User: The target is thymidylate kinase from Photobacterium.

Target sequence: MVLSECRQLMSQHSFVEARLVHDFLSAGWSIHFIDYEGNDVPLTDTYGIPCSFDSLKQAEDQVNQVGECPVRIDSLFRFAER

Starting antibody Fv, numbered sequentially along each chain: VH: EVQLVQSGPELKKPGASVKVSCKASGYSFTRYYMNWVRQAPGQGLEWMGWIHTGIGKPTYADDFKGRFVFSLDTSVSTAYLQISSLKAEDTAVYYCERESYDSNWGQGTLVTVSS VL: DIQVTQSPSSLSASVGDRVTITCITSTDIEINLNWYQQKPGKVPKLLISGADNLGPGVPSRFSGSGSGTDFTLTISSLQPEDVATYYCLQSFTNPYTFGQGTKVEIK

In silico complex, binder last:
Amino acid sequence: MVLSECRQLMSQHSFVEARLVHDFLSAGWSIHFIDYEGNDVPLTDTYGIPCSFDSLKQAEDQVNQVGECPVRIDSLFRFAER
Amino acid sequence: EVQLVQSGPELKKPGASVKVSCKASGYSFTRYYMNWVRQAPGQGLEWMGWIHTGIGKPTYADDFKGRFVFSLDTSVSTAYLQISSLKAEDTAVYYCERESYDSNWGQGTLVTVSS
Amino acid sequence: DIQVTQSPSSLSASVGDRVTITCITSTDIEINLNWYQQKPGKVPKLLISGADNLGPGVPSRFSGSGSGTDFTLTISSLQPEDVATYYCLQSFTNPYTFGQGTKVEIK
């Protein structure tokens, strides 16, 4: 979901948290918004490719630009429950 | 900058209640989980749980379900820990901690429970 | 609950020594492990998040490694100011659990 769509959903209070997920392939961090139903909504470019950030600071700053949503460092690329 | 200032030390008797405050400043209070951590004298750290500062929803570790209550007053950017029916084993330093890549800790609040 | 076993429980080393502290978890926690330093009489301080991400202002002699169940904190050259108790924390699932701590002293 692109930035503008994430901002719209955030303004509607759709997200409970944002997870900062390490991508070993890019050696960067991606942002995954979690809604109140537990659905994973990645921040992507217009081609649907997850945005990558060089540091946790940059990723957290990007979440803060989307809206007020607490962040958590996590490994979200699996289907197992927490 | 980012500061978490906790209320002062408490001396209580068994069966009493206590409410520890954690006042945040230097950041947007609702953008970060607030965690609570306990340390009994001479012991290690123990995770108690957290509160979602946007919606006020607490999550407790199993050992802290019941007598321990997390709450907020977002109008003054303050998190609270309330402990009821105090026991001697509740004697500890209680920390609040802002969950971030750059973690911030309150100075701790010593709660002493003695007869 | 996820068990976190930290070793050693204490150590004594000379200034300049390489110090290694380990945490073993009972289940795969991927990279969801933090390291904290608590100097005597002080509040805890985050050193490393997400297994290997050095916190702001943390000296470069500190490093973390590992994933899955085996994690390591390394101090490449122990300094006098590194006298502290070190804790790991798994943040993979509730309840989050600390290791029991490693007390580091200078000989």

Model: All structures and binding changes here are computed predictions, not laboratory measurements.

User: What happens in the first round, with light-chain N32Y/F92W in CDR-L1 and CDR-L3?

Model: The predicted effect is neutral, so the starting design remains the incumbent. Light-chain N32 only grazes the target, whereas tyrosine hydrogen-bonds to target D74 and lies against S75, F77 and R78. Light-chain W92 meets target R78, as phenylalanine does. However, the pose shifts, and hydrogen bonds to target E60, N64 and S75 disappear, perhaps cancelling the gains.

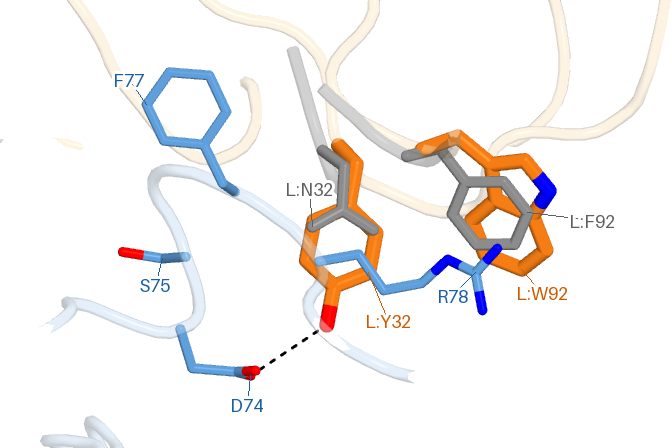
Light-chain N32Y/F92W near target D74, S75, F77 and R78, with the old binder overlaid on the new pose, old side chains gray, new ones orange and target residues blue. Each close-up shows one of several predicted models, with close polar atoms joined by dashes; some don't hold up in repeat predictions, and the text doesn't count them.

User: What about heavy-chain E99I in CDR-H3, with light-chain F92S?

Model: This pair is predicted to diminish binding sharply. In the incumbent, heavy-chain E99 forms a salt bridge with target R72, and light-chain F92 rests against target R78. The variant cannot be placed reliably. Isoleucine offers arginine no countercharge, a plausible cause, though serine also removes an aromatic surface.

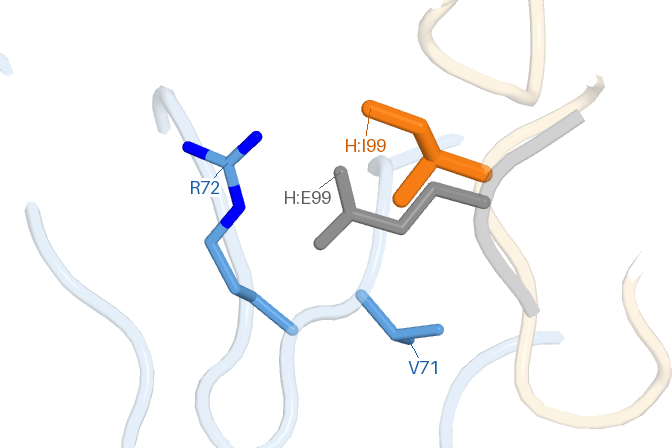
Heavy-chain E99I, overlaid on the earlier pose, beside target V71 and R72.

User: And heavy-chain Y101N in CDR-H3, with light-chain N32K?

Model: The variant comes out far behind in the prediction, with no dependable binding arrangement. Heavy-chain Y101 lies against target K57 and E60, and asparagine lacks the broad ring to cover their carbon chains. Lysine also adds charge where light-chain N32 skims target I73, D74, S75 and R82. Either could be responsible.

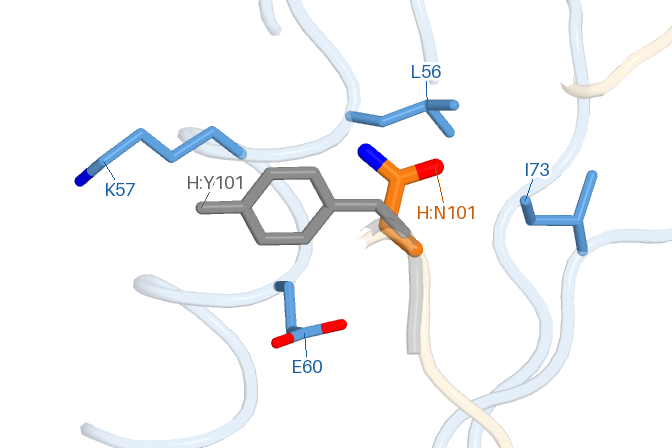
Heavy-chain Y101N, overlaid on the earlier pose, beside target L56, K57, E60 and I73.

User: How does light-chain E30D/N53K, in CDR-L1 and CDR-L2, fare?

Model: It is expected to be a much weaker binder, and its pose is uncertain. Light-chain E30 hydrogen-bonds to target S75 and pairs with R78; aspartate keeps the charge but has less reach. Light-chain N53 touches target L56, a hydrophobic neighbor that may suit lysine poorly.

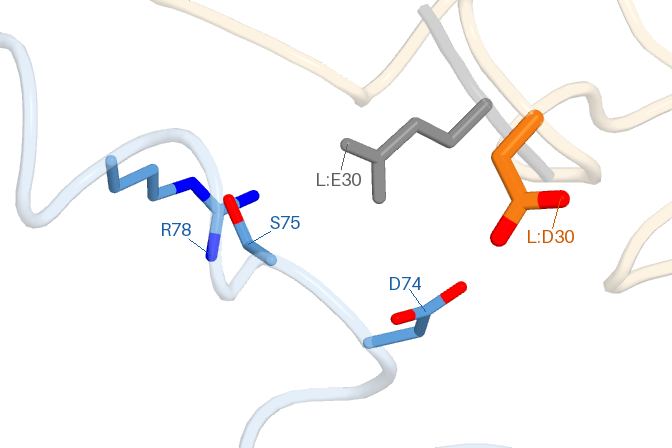
Light-chain E30D with target D74, S75 and R78.

User: What does light-chain F92A/Y96F, both in CDR-L3, do?

Model: The predicted effect is positive, making this the incumbent. Light-chain F92 contacts target R78 and R82, while alanine has no lasting contact. Light-chain F96 lies against target R72 where tyrosine made a hydrogen bond. Less bulk may let the loop settle better, but the contacts alone do not explain the gain.

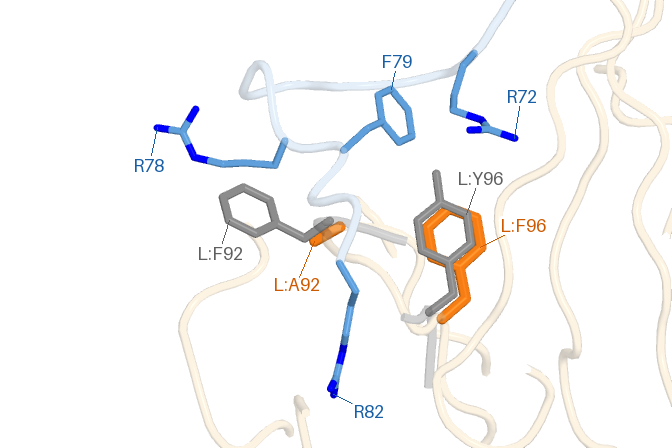
Light-chain F92A/Y96F with target R72, R78, F79 and R82.

User: Next is heavy-chain K57N/Y101I, in CDR-H2 and CDR-H3.

Model: That variant is predicted to bind far more weakly and finds no trustworthy pose. Heavy-chain K57 has no regular partner, while heavy-chain Y101 covers target L56, K57 and E60, its backbone hydrogen-bonding to E60. Suspicion falls on losing the ring, which branched isoleucine may be unable to imitate.

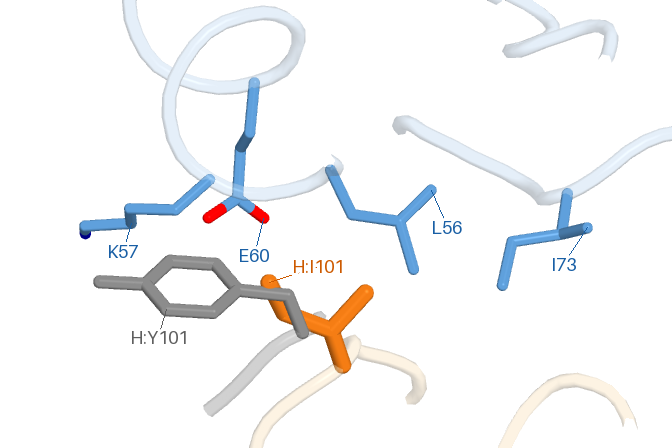
Heavy-chain Y101I with target L56, K57, E60 and I73.

User: What about light-chain I31M/N53K, in CDR-L1 and CDR-L2?

Model: The predicted effect is strongly negative, and the new contacts cannot be read reliably. Light-chain I31 nestles against target H22, F24, W29 and S75, where long, flexible methionine may fit poorly. Light-chain N53K again puts a charge beside target L56. It appears in both this setback and an earlier one, though never alone.

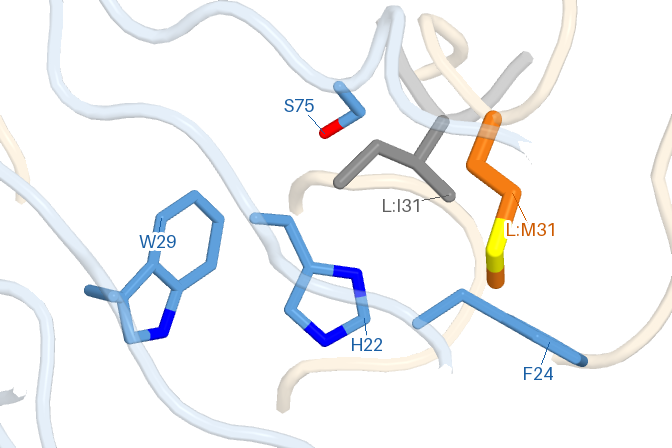
Light-chain I31M with target H22, F24, W29 and S75.

User: And heavy-chain T30N/S100T, in CDR-H1 and CDR-H3?

Model: These replacements are predicted to diminish binding greatly, leaving no credible pose. Heavy-chain T30 hydrogen-bonds to target E68, and heavy-chain S100 to target E60. Both new residues can still donate hydrogen bonds, so altered reach or an extra methyl group may spoil the geometry.

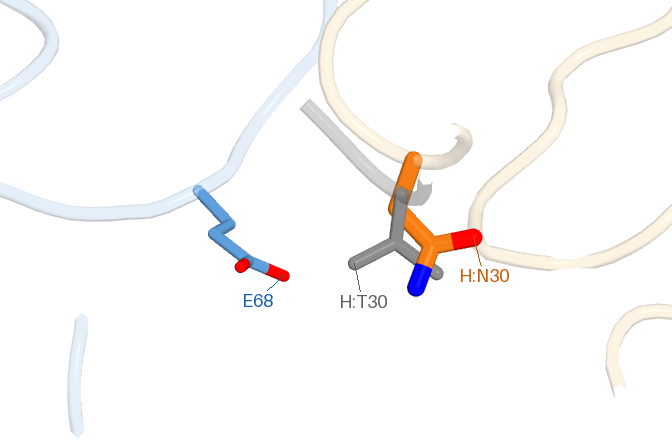
Heavy-chain T30N with target E68.

User: How about heavy-chain G54L in CDR-H2, with light-chain E30I?

Model: This comes out ahead in the prediction and becomes the incumbent. Heavy-chain G54 has no stable contact, while leucine just reaches target H13 and E68. Light-chain E30 hydrogen-bonds to target S75 and the L76 backbone; isoleucine instead lies against S75 and F77. This partly hydrophobic loop may prefer a nonpolar partner, although leucine could also contribute.

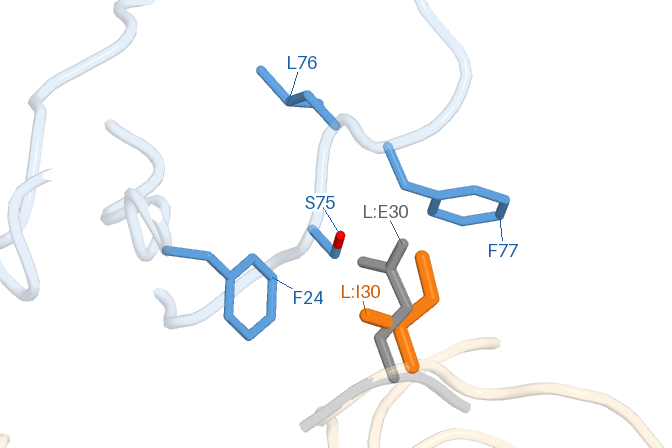
Light-chain E30I with target F24, S75, L76 and F77.

User: What comes of heavy-chain R31S/Y32H in CDR-H1?

Model: The pair is predicted to boost binding and is carried forward. Heavy-chain R31 hydrogen-bonds to the backbone of target N64 and G67 and leans on E68, while heavy-chain Y32 hydrogen-bonds to N64. Serine and histidine only brush this region. The lost bonds do not explain an improvement; perhaps smaller residues ease the fit.

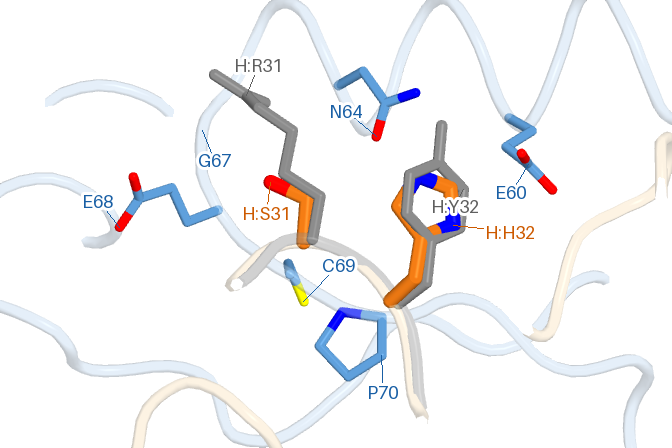
Heavy-chain R31S/Y32H with target E60, N64, G67, E68, C69 and P70.

User: What if heavy-chain S31R restores the arginine, alongside light-chain G55S in CDR-L2?

Model: The result is expected to be a weaker binder. Unlike serine, heavy-chain R31 hydrogen-bonds to the target N64 backbone and forms a salt bridge with E68, but heavy-chain Y101 loses its backbone bond to target E60. Light-chain position 55 has no persistent contact either way. Arginine may gain locally while disturbing the fit elsewhere, though replacing glycine could also matter.

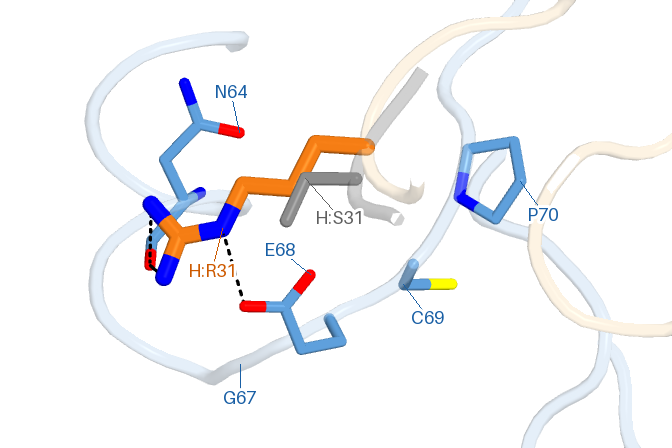
Heavy-chain S31R with target N64, G67, E68, C69 and P70.

User: And heavy-chain S31L/I55L, in CDR-H1 and CDR-H2?

Model: It falls far behind the incumbent in the prediction. Heavy-chain L31 presses against target N64 and E68, polar residues that serine only skims. Heavy-chain L55 keeps isoleucine's contact with target Y36, while light-chain I31 loses touch with target W29. Bulk at heavy-chain position 31 is again a possible culprit.

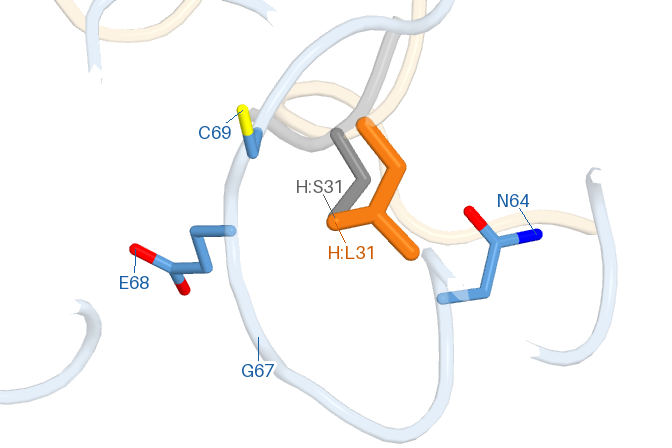
Heavy-chain S31L with target N64, G67, E68 and C69.

User: How does heavy-chain W50H/S100A, in CDR-H2 and CDR-H3, compare?

Model: It is predicted to bind much more weakly, with no well-defined placement. Heavy-chain W50 lies against target R72, and histidine offers arginine a smaller ring. Alanine removes the hydroxyl that links heavy-chain S100 to target E60. Either loss could account for the drop.

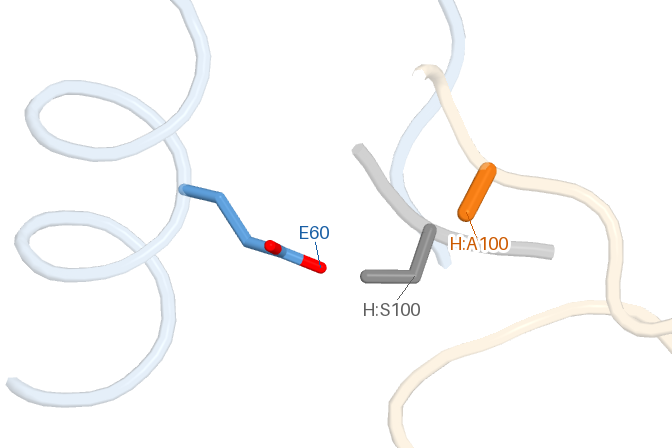
Heavy-chain S100A with target E60.

User: What about heavy-chain S31T/W50P?

Model: The predicted effect is heavily negative. Heavy-chain T31 meets target E68 more closely than serine, but heavy-chain P50 scarcely reaches target R72. New hydrogen bonds from heavy-chain S28 and H32 to target E68 and E60 do not compensate. Losing tryptophan's face against arginine is a likely cause, and proline may also distort the strand.

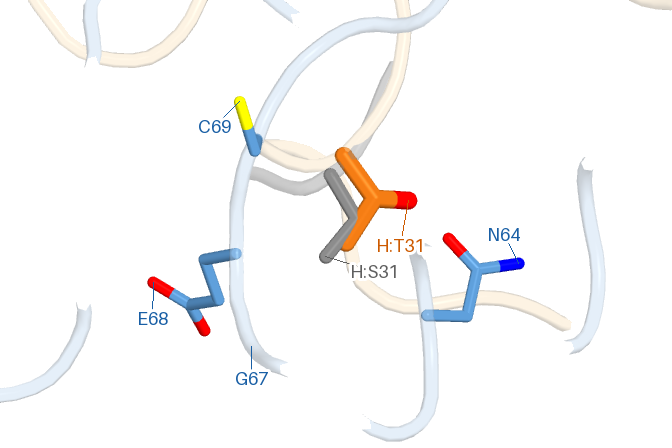
Heavy-chain S31T with target N64, G67, E68 and C69.

User: Then heavy-chain S28P in CDR-H1, with light-chain F96Y?

Model: This combination is predicted to diminish binding. Heavy-chain S28 lightly touches target E68, and proline loses even that. Light-chain Y96 only grazes target R72, without recovering its original hydrogen bond. Phenylalanine may sit better against this arginine, though proline's stiffness could share the blame.

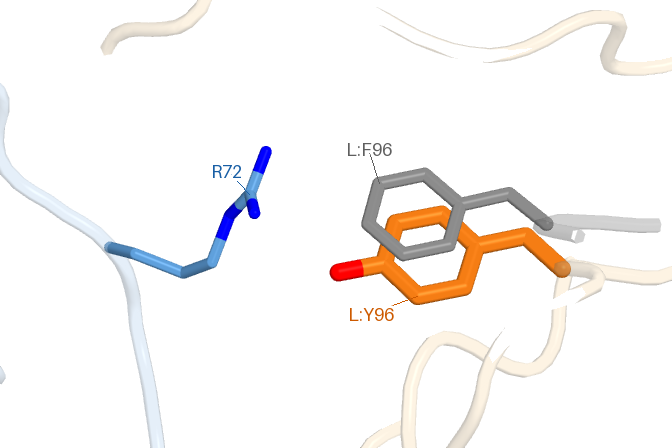
Light-chain F96Y with target R72.

User: And heavy-chain Y33F in CDR-H1, also with light-chain F96Y?

Model: That is expected to be a far weaker binder. Heavy-chain F33 still lies against target P70 and R72 but cannot make tyrosine's hydrogen bond to E17. Light-chain Y96 again loosens the contact with target R72, and light-chain I31 loses target W29. The steeper drop than in the previous round suggests that the heavy-chain Y33 hydroxyl matters.

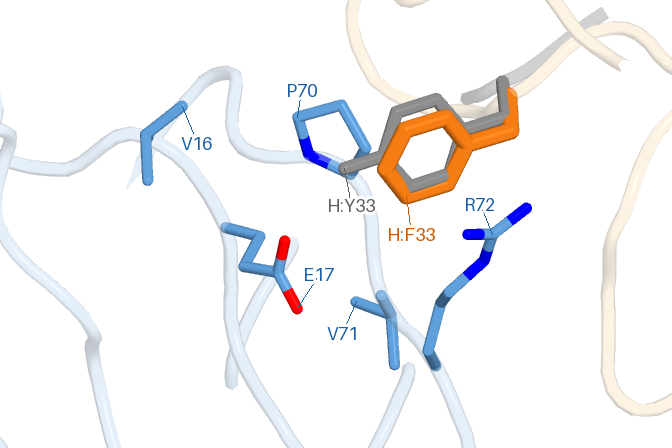
Heavy-chain Y33F with target V16, E17, P70, V71 and R72.

User: What happens with heavy-chain L54W and light-chain I31V?

Model: The variant is predicted to bind more tightly and becomes the incumbent. Heavy-chain W54 rests against target H13, which leucine hardly reaches. Light-chain V31 keeps isoleucine's contacts with target H22, F24 and W29. Elsewhere, heavy-chain S28 hydrogen-bonds to target E68, and light-chain I2 and N32 meet target F77 and I73, respectively. The larger ring and more compact valine may both help.

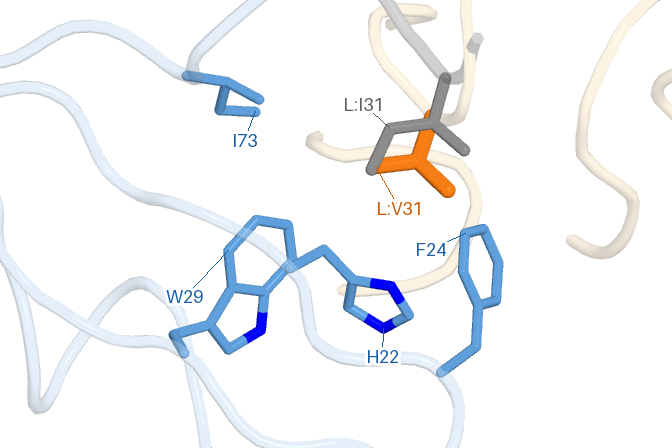
Light-chain I31V with target H22, F24, W29 and I73.

User: Which design is best overall, and what does this target want?

Model: The latest incumbent, with heavy-chain R31S/Y32H/G54W and light-chain E30I/I31V/F92A/Y96F, has a confidently modelled interface and is predicted to bind far more tightly than the start.

Its sequence: VH: EVQLVQSGPELKKPGASVKVSCKASGYSFTSHYMNWVRQAPGQGLEWMGWIHTWIGKPTYADDFKGRFVFSLDTSVSTAYLQISSLKAEDTAVYYCERESYDSNWGQGTLVTVSS VL: DIQVTQSPSSLSASVGDRVTITCITSTDIIVNLNWYQQKPGKVPKLLISGADNLGPGVPSRFSGSGSGTDFTLTISSLQPEDVATYYCLQSATNPFTFGQGTKVEIK

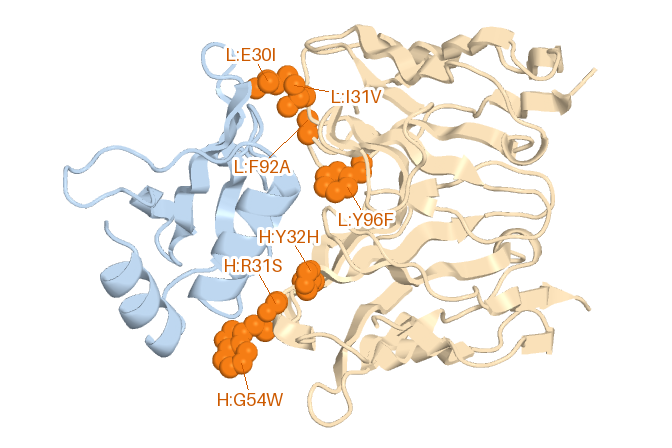
The whole final complex, with the target pale blue, the binder pale orange and side chains differing from the start as orange spheres.

Because replacements come in pairs, individual preferences are inferences. The predictions favor surrounding target R72 with an acid, heavy-chain E99, and aromatic rings: heavy-chain Y33 and W50 and light-chain F96. They favor hydroxyls facing the target's glutamates, with heavy-chain S28 and T30 at E68, Y33 at E17 and S100 at E60. Large rings suit heavy-chain position 101, across target L56, K57 and E60, and heavy-chain position 54, against target H13.

Branched hydrophobic residues are favored at light-chain positions 30 and 31, facing target H22, F24, W29 and L76. Small residues suit heavy-chain position 31 and light-chain position 92, specifically serine and alanine.

The predictions argue against lysine at light-chain position 53, anything bulkier than serine at heavy-chain position 31, and stripping the charge or rings from around target R72. They reward overall fit more consistently than added hydrogen bonds.